Scientist: The target is a putative dolichol-phosphate mannosyltransferase from Pseudomonas: MTTPTFLSVVIPAKNEADNLPSLIKEICTALDGERYEILVVDDGSTDDTLKVLTHLKDSGLTVLRILRHEQSLGQSTSVYHAALAANGTWLANPGR

The starting design is an 86-residue minibinder: MKSSLEQVEEVFQELIELAKDYPSAREKLIKQLEEFEGASEELAEKMLDALQSILESVRREPRLAKVASVLIRIFYRQYKKELEEQ

Where do they meet?

Colleague: Mostly along the binder's fourth helix, which covers a hydrophobic patch including target L7, V9, L23, I27 and W90, bordered by acidic E16, E26 and E34. Every structure and outcome here is computed rather than measured.

Scientist: Is the S57V, L71A, Y79W candidate a poorer binder than the start?

Colleague: Yes, poorer by prediction. Binder positions 57 and 71 leave target W90 for L91, and A71 also loses target V9. W79 keeps target Q75. Shortening the leucine may underfill the patch, though that edit isn't isolated.

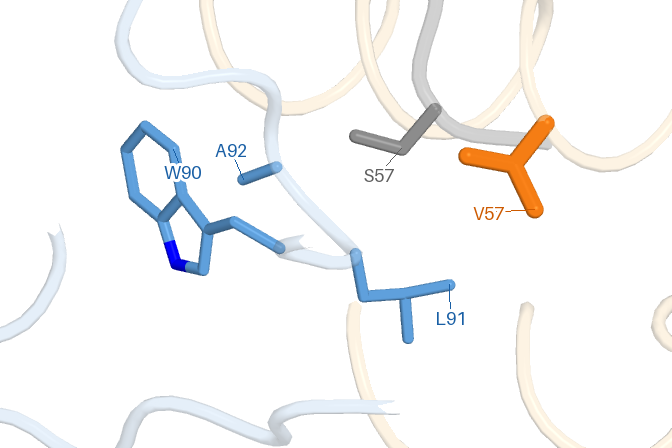
S57V near target W90 and L91, with the old side chain gray, the new one orange and target residues blue. These views use one predicted model apiece and draw its polar contacts as dashes; the text goes by what most predictions agree on, which may be fewer bonds.

Scientist: Do S53N, L64A and Y79A improve binding, or are they a liability?

Colleague: Neither; they're predicted to be neutral. Binder N53 grazes target A92 to P94, A64 trades target L7 and W90 for L91, and A79 only brushes target Q75. Neither large side chain seems essential here.

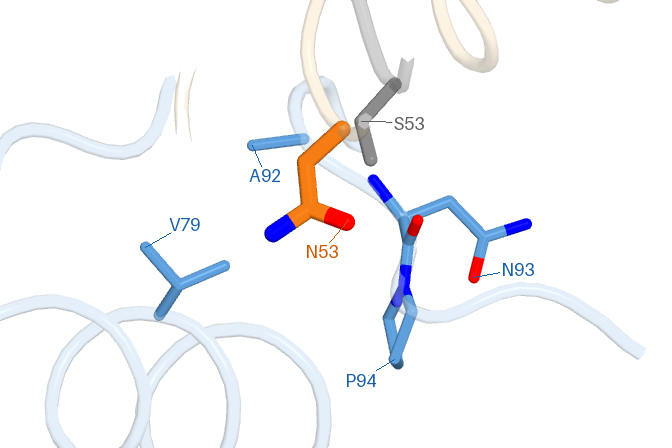
S53N near target A92, N93 and P94.

Scientist: Up, down or flat: binding after S53N, E61R and L71E?

Colleague: Down, in the model. Binder N53 gains a hydrogen bond to target N93's backbone, and R61 keeps the one to target T5. But E71 loses target V9 and W90, and a charge probably suits that greasy surface poorly.

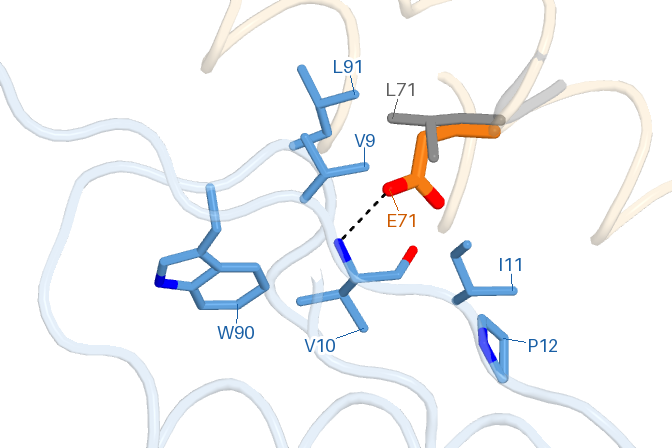
L71E near target V9, W90 and L91.

Scientist: How would you categorise D21K, L64M and V70I?

Colleague: Affinity-enhancing, as predicted, so this becomes the incumbent. Binder I70, a carbon larger, adds target L23 to its contacts with E26 and I27. M64 still rests on target L7 and W90, and K21 has no lasting partner. Fuller packing may explain the gain, but the credit can't be divided.

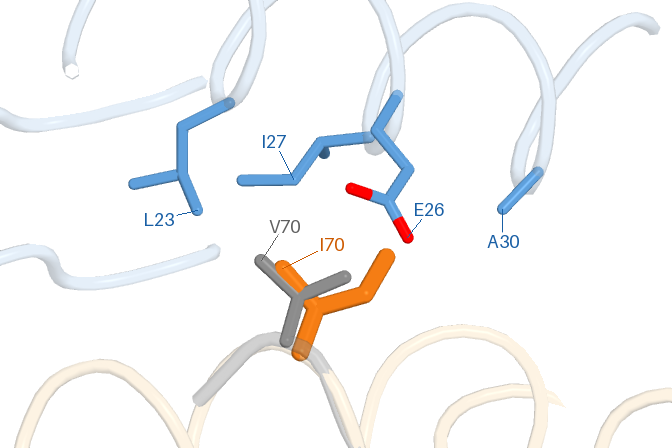
V70I with target L23, E26 and I27.

Scientist: Would R63M hurt how this binder sticks?

Colleague: Yes, it's predicted to hurt. Methionine still lies against target L7 and E34, but loses arginine's salt bridge to E34 and hydrogen bonding to target T5. The polar tip appears to matter.

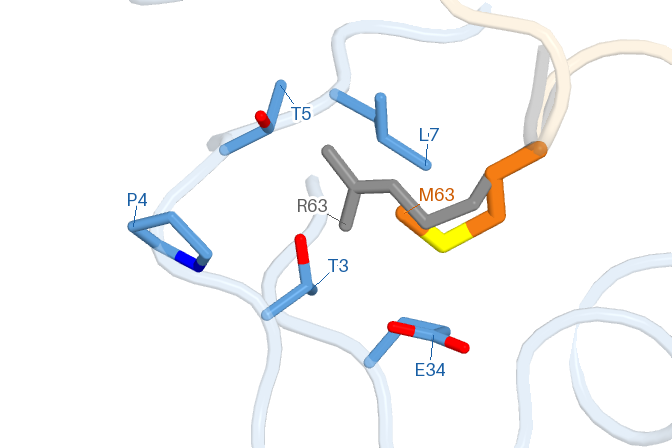
R63M with target T5, L7 and E34.

Scientist: What consequence does E61Y have?

Colleague: Predicted binding weakens. The ring lies on target T5 and T89, but glutamate's hydrogen bond to T5 and contact with target L7 go. Binder R63 also loses T5's backbone, suggesting that the ring disturbs a shared polar network.

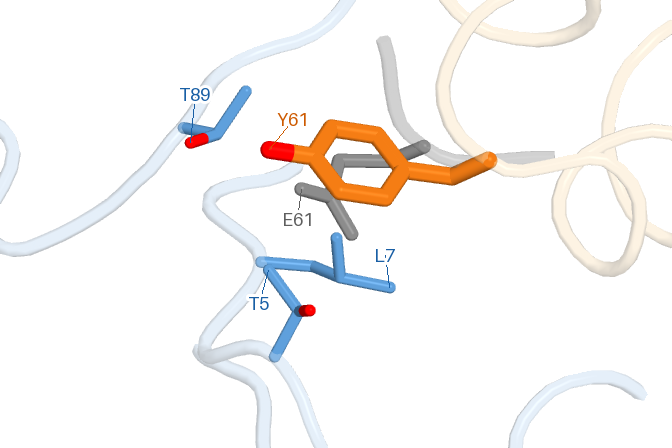
E61Y with target T5, L7 and T89.

Scientist: Is the E56K, R63E, K66R candidate poorer than the incumbent?

Colleague: Yes, predicted to be far poorer, and it sits differently. Binder E63 loses the salt bridge to target E34 and merely skims target T5. R66 keeps its own bridge to E34, and position 56 has no steady contact either way. The charge reversal at 63 is the likeliest cause.

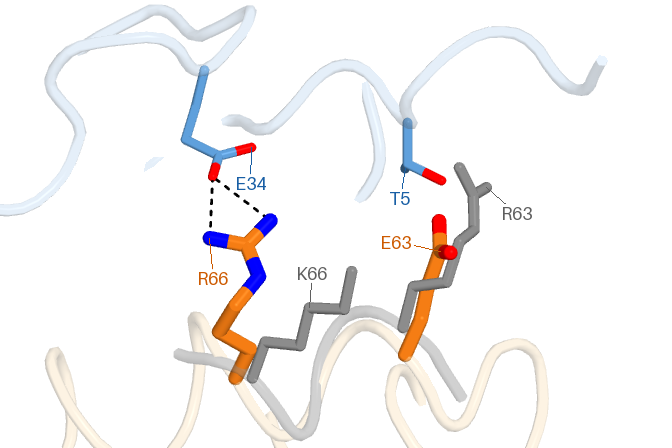
R63E and K66R near target T5 and E34, with the old binder laid onto the new pose.

Scientist: Is R73K an improvement or a liability?

Colleague: Neither, by prediction. Lysine preserves the salt bridge to target E26, so either positive side chain seems to serve.

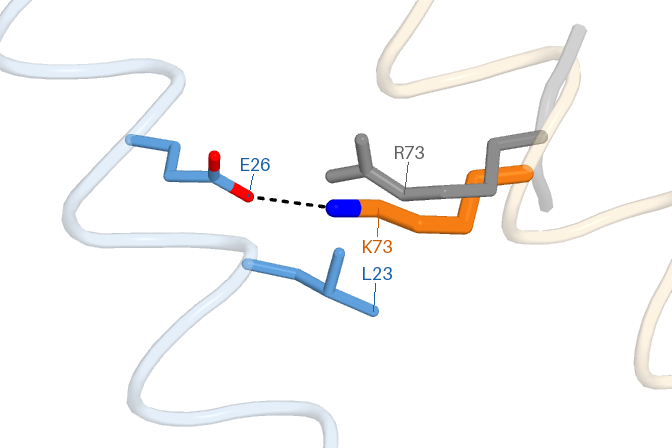
R73K with target L23 and E26.

Scientist: Up, down or flat after K66L, I74L and Y79F?

Colleague: Flat, in the model. Binder L74 keeps target I11 and L23, and F79 keeps target Q75. L66 retains target L31 but gives up A30 and the bridge to E34, which looks dispensable with binder R63 present.

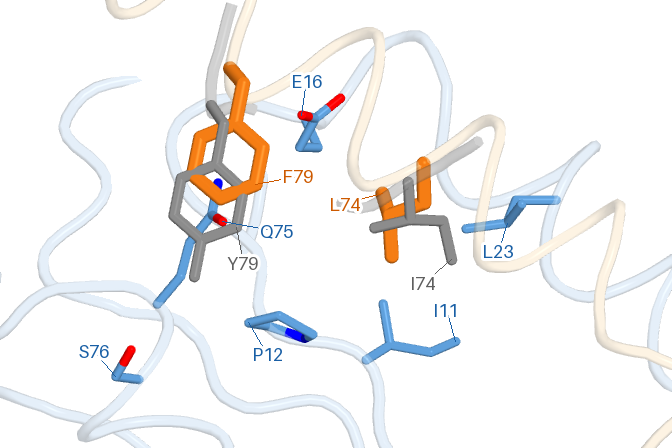
I74L and Y79F with target I11, L23 and Q75.

Scientist: Which category fits R60D, I70L and R73K?

Colleague: Strongly affinity-reducing, by prediction. No reliable pose emerges, so there are no new contacts to explain it. R73K alone is harmless, which points toward reversing the charge near target L91, reshaping the side chain against target L23 and I27, or the combination.

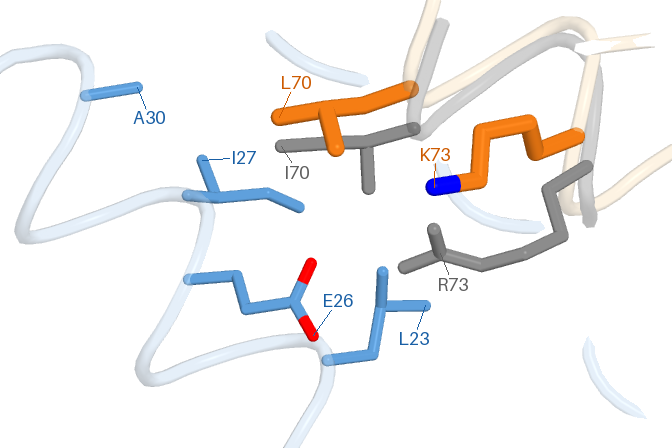
I70L and R73K with target L23, E26 and I27.

Scientist: Would S53N, I74D and Q78K hurt?

Colleague: No, they should help, by prediction, and this is the new incumbent. Binder D74 loses target I11 but hydrogen-bonds to target N19, despite nearing the like-charged E16. K78 keeps the bond to target P12's backbone and trades Q75 for E16, perhaps offsetting that repulsion. N53 only grazes target A92 and P94. No edit can claim the gain alone.

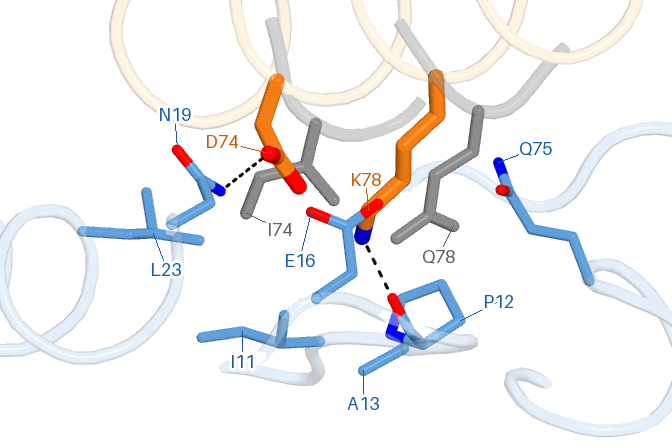
Q78K and I74D with target P12, E16, N19 and L23.

Scientist: What do D49Y, K66M and R77K do to binding?

Colleague: It's expected to weaken. Binder Y49 gains target P94, but M66 loses the bridge to target E34 and K77 the bridge to target E16. Since the K66L candidate tolerates losing the former, I suspect the latter more.

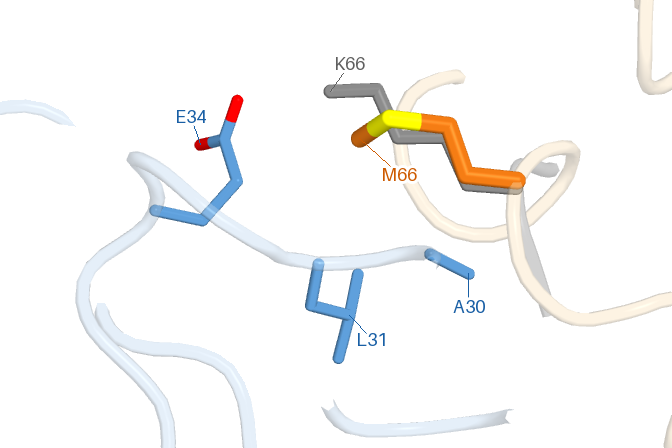
K66M with target A30, L31 and E34.

Scientist: Is the S57L candidate poorer than the incumbent?

Colleague: No, it's predicted to be better, and it takes over. On the binder's third helix, serine touches target L91, whereas leucine reaches target L7 and W90, with a shift in pose. Its length plausibly covers hydrophobic surface that the earlier valine doesn't reach.

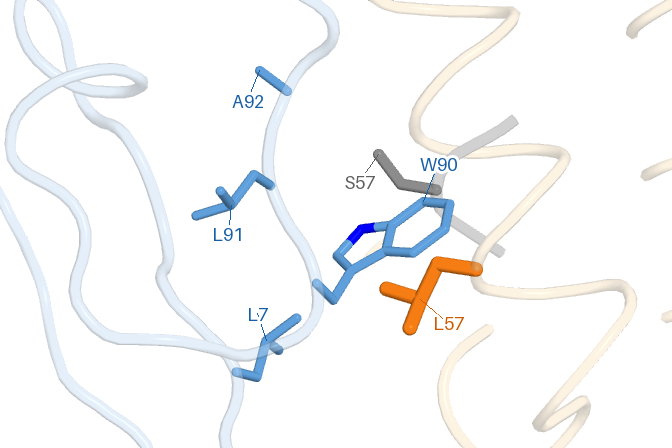
S57L with target L7, W90 and L91.

Scientist: Do D49P, L71M and Y79R improve binding, or are they a liability?

Colleague: A predicted liability. Binder M71 keeps target V9 and adds L91 and N93. R79 abandons target Q75 and S76 for the backbone of G95 and R96, while P49, away from the target, could strain its helix. The pose shifts and binder L57 loses target L7, so the new contacts may displace better ones.

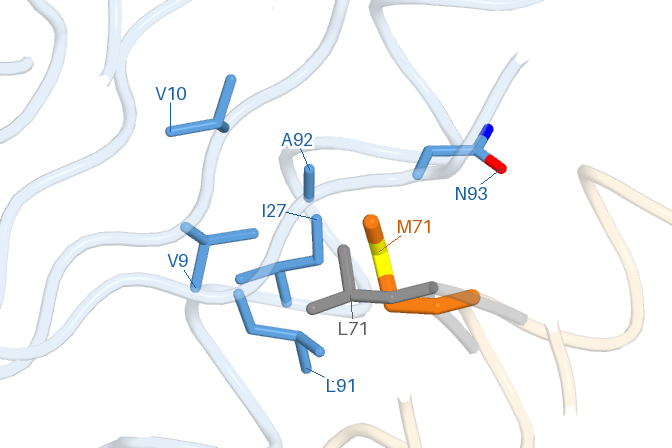
L71M with target V9, L91 and N93.

Scientist: Up, down or flat with R73E, E82W and E85D?

Colleague: Down, by prediction. Binder E73 loses the bridge to target E26, W82 loses the hydrogen bond to target Q75's backbone, and D85 stops brushing target K14. The pose shifts, and binder F75 leaves target P12 and V79. Either lost polar link could be responsible.

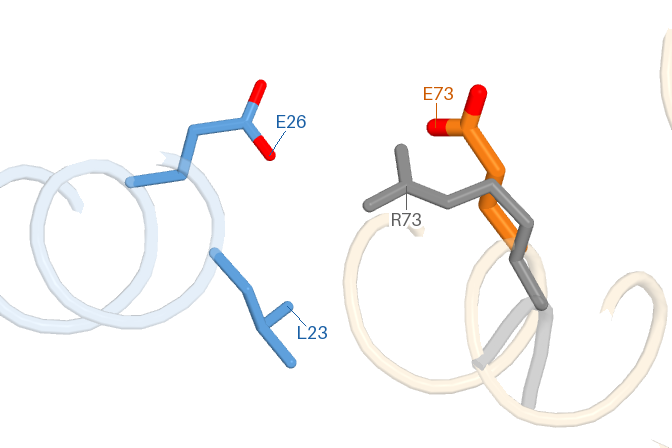
R73E near target L23 and E26.

Scientist: How do you categorise E56K, E61L and R73Y?

Colleague: Sharply affinity-reducing, in the model. Binder K56 gains target A92, but L61 can't hydrogen-bond to target T5 and Y73 can't form a salt bridge with target E26. Losing both anchors probably explains much of it.

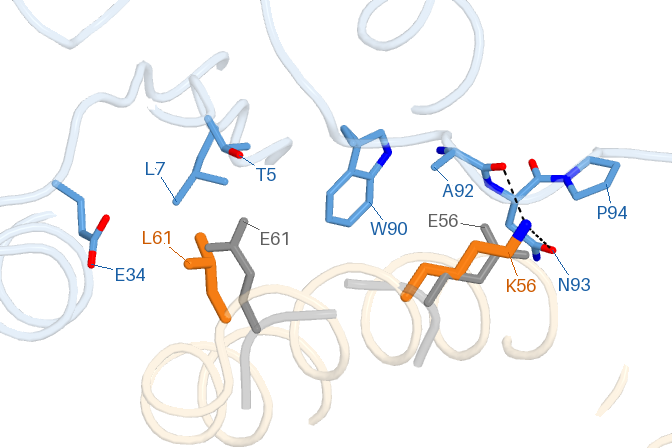
E56K and E61L near target T5, L7 and A92.

Scientist: Would K66Y hurt?

Colleague: Yes, it's predicted to. In the incumbent, binder K66 simply rests on target A30, and tyrosine does too, so the contacts don't explain the drop.

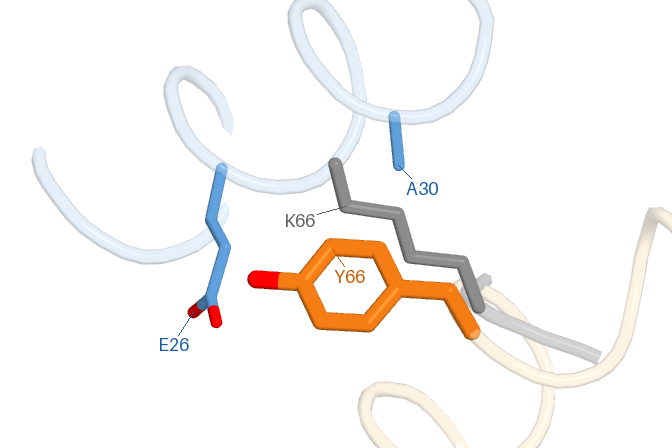
K66Y near target E26 and A30.

Scientist: What consequence does K66V have?

Colleague: Essentially none is predicted, so the incumbent stays. Valine also rests on target A30, suggesting that this position can do without a charge.

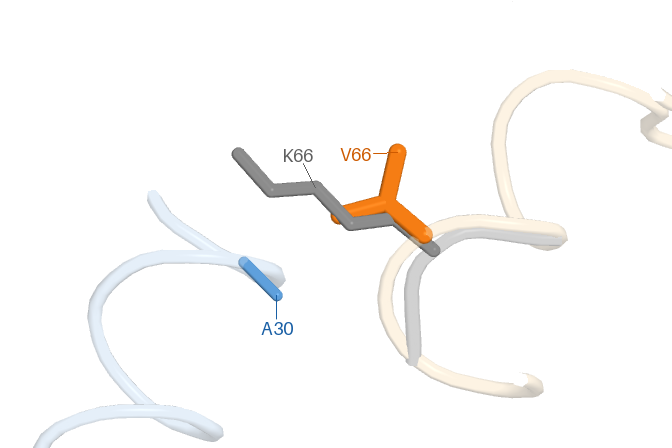
K66V with target A30.

Scientist: Which design is best overall?

Colleague: The one carrying D21K, S53N, S57L, L64M, V70I, I74D and Q78K. It is predicted to bind far better than the start, with a confidently modelled interface: MKSSLEQVEEVFQELIELAKKYPSAREKLIKQLEEFEGASEELAEKMLDALQNILELVRREPRMAKVASILIRDFYRKYKKELEEQ

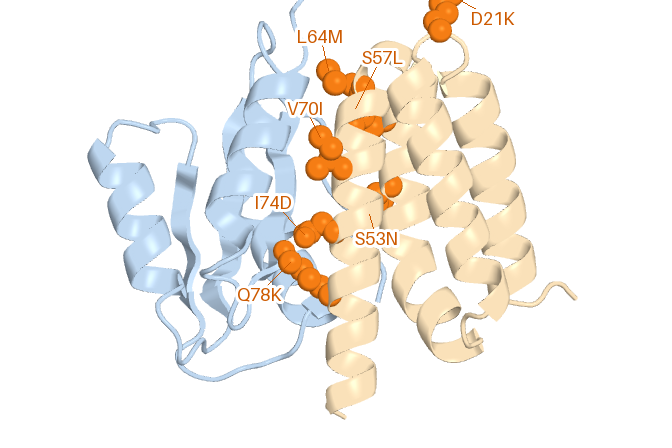
The final complex, with the target pale blue, the binder pale orange and side chains that differ from the start as orange spheres.

Scientist: So what does this target want from a binder?

Colleague: The predictions favor a hydrophobic centre with a polar rim. Binder L57 covers target L7 and W90, M64 and V67 meet L31, L71 meets V9, and F75 meets P12 and V79. Isoleucine suits binder position 70, and the D74 and K78 pair suits the edge near target E16, though each arrives with other edits.

Around the rim, they favor binder E61 bonding to target T5, and positive side chains facing the target's glutamates: R63 for E34, arginine or lysine at 73 for E26, and R77 and K81 for E16.

They disfavor removing the charge at binder position 63 and placing tyrosine at 61 or 66. Less certainly, since the evidence comes from combined edits, they disfavor replacing binder L71 or giving up the positive charge at 73.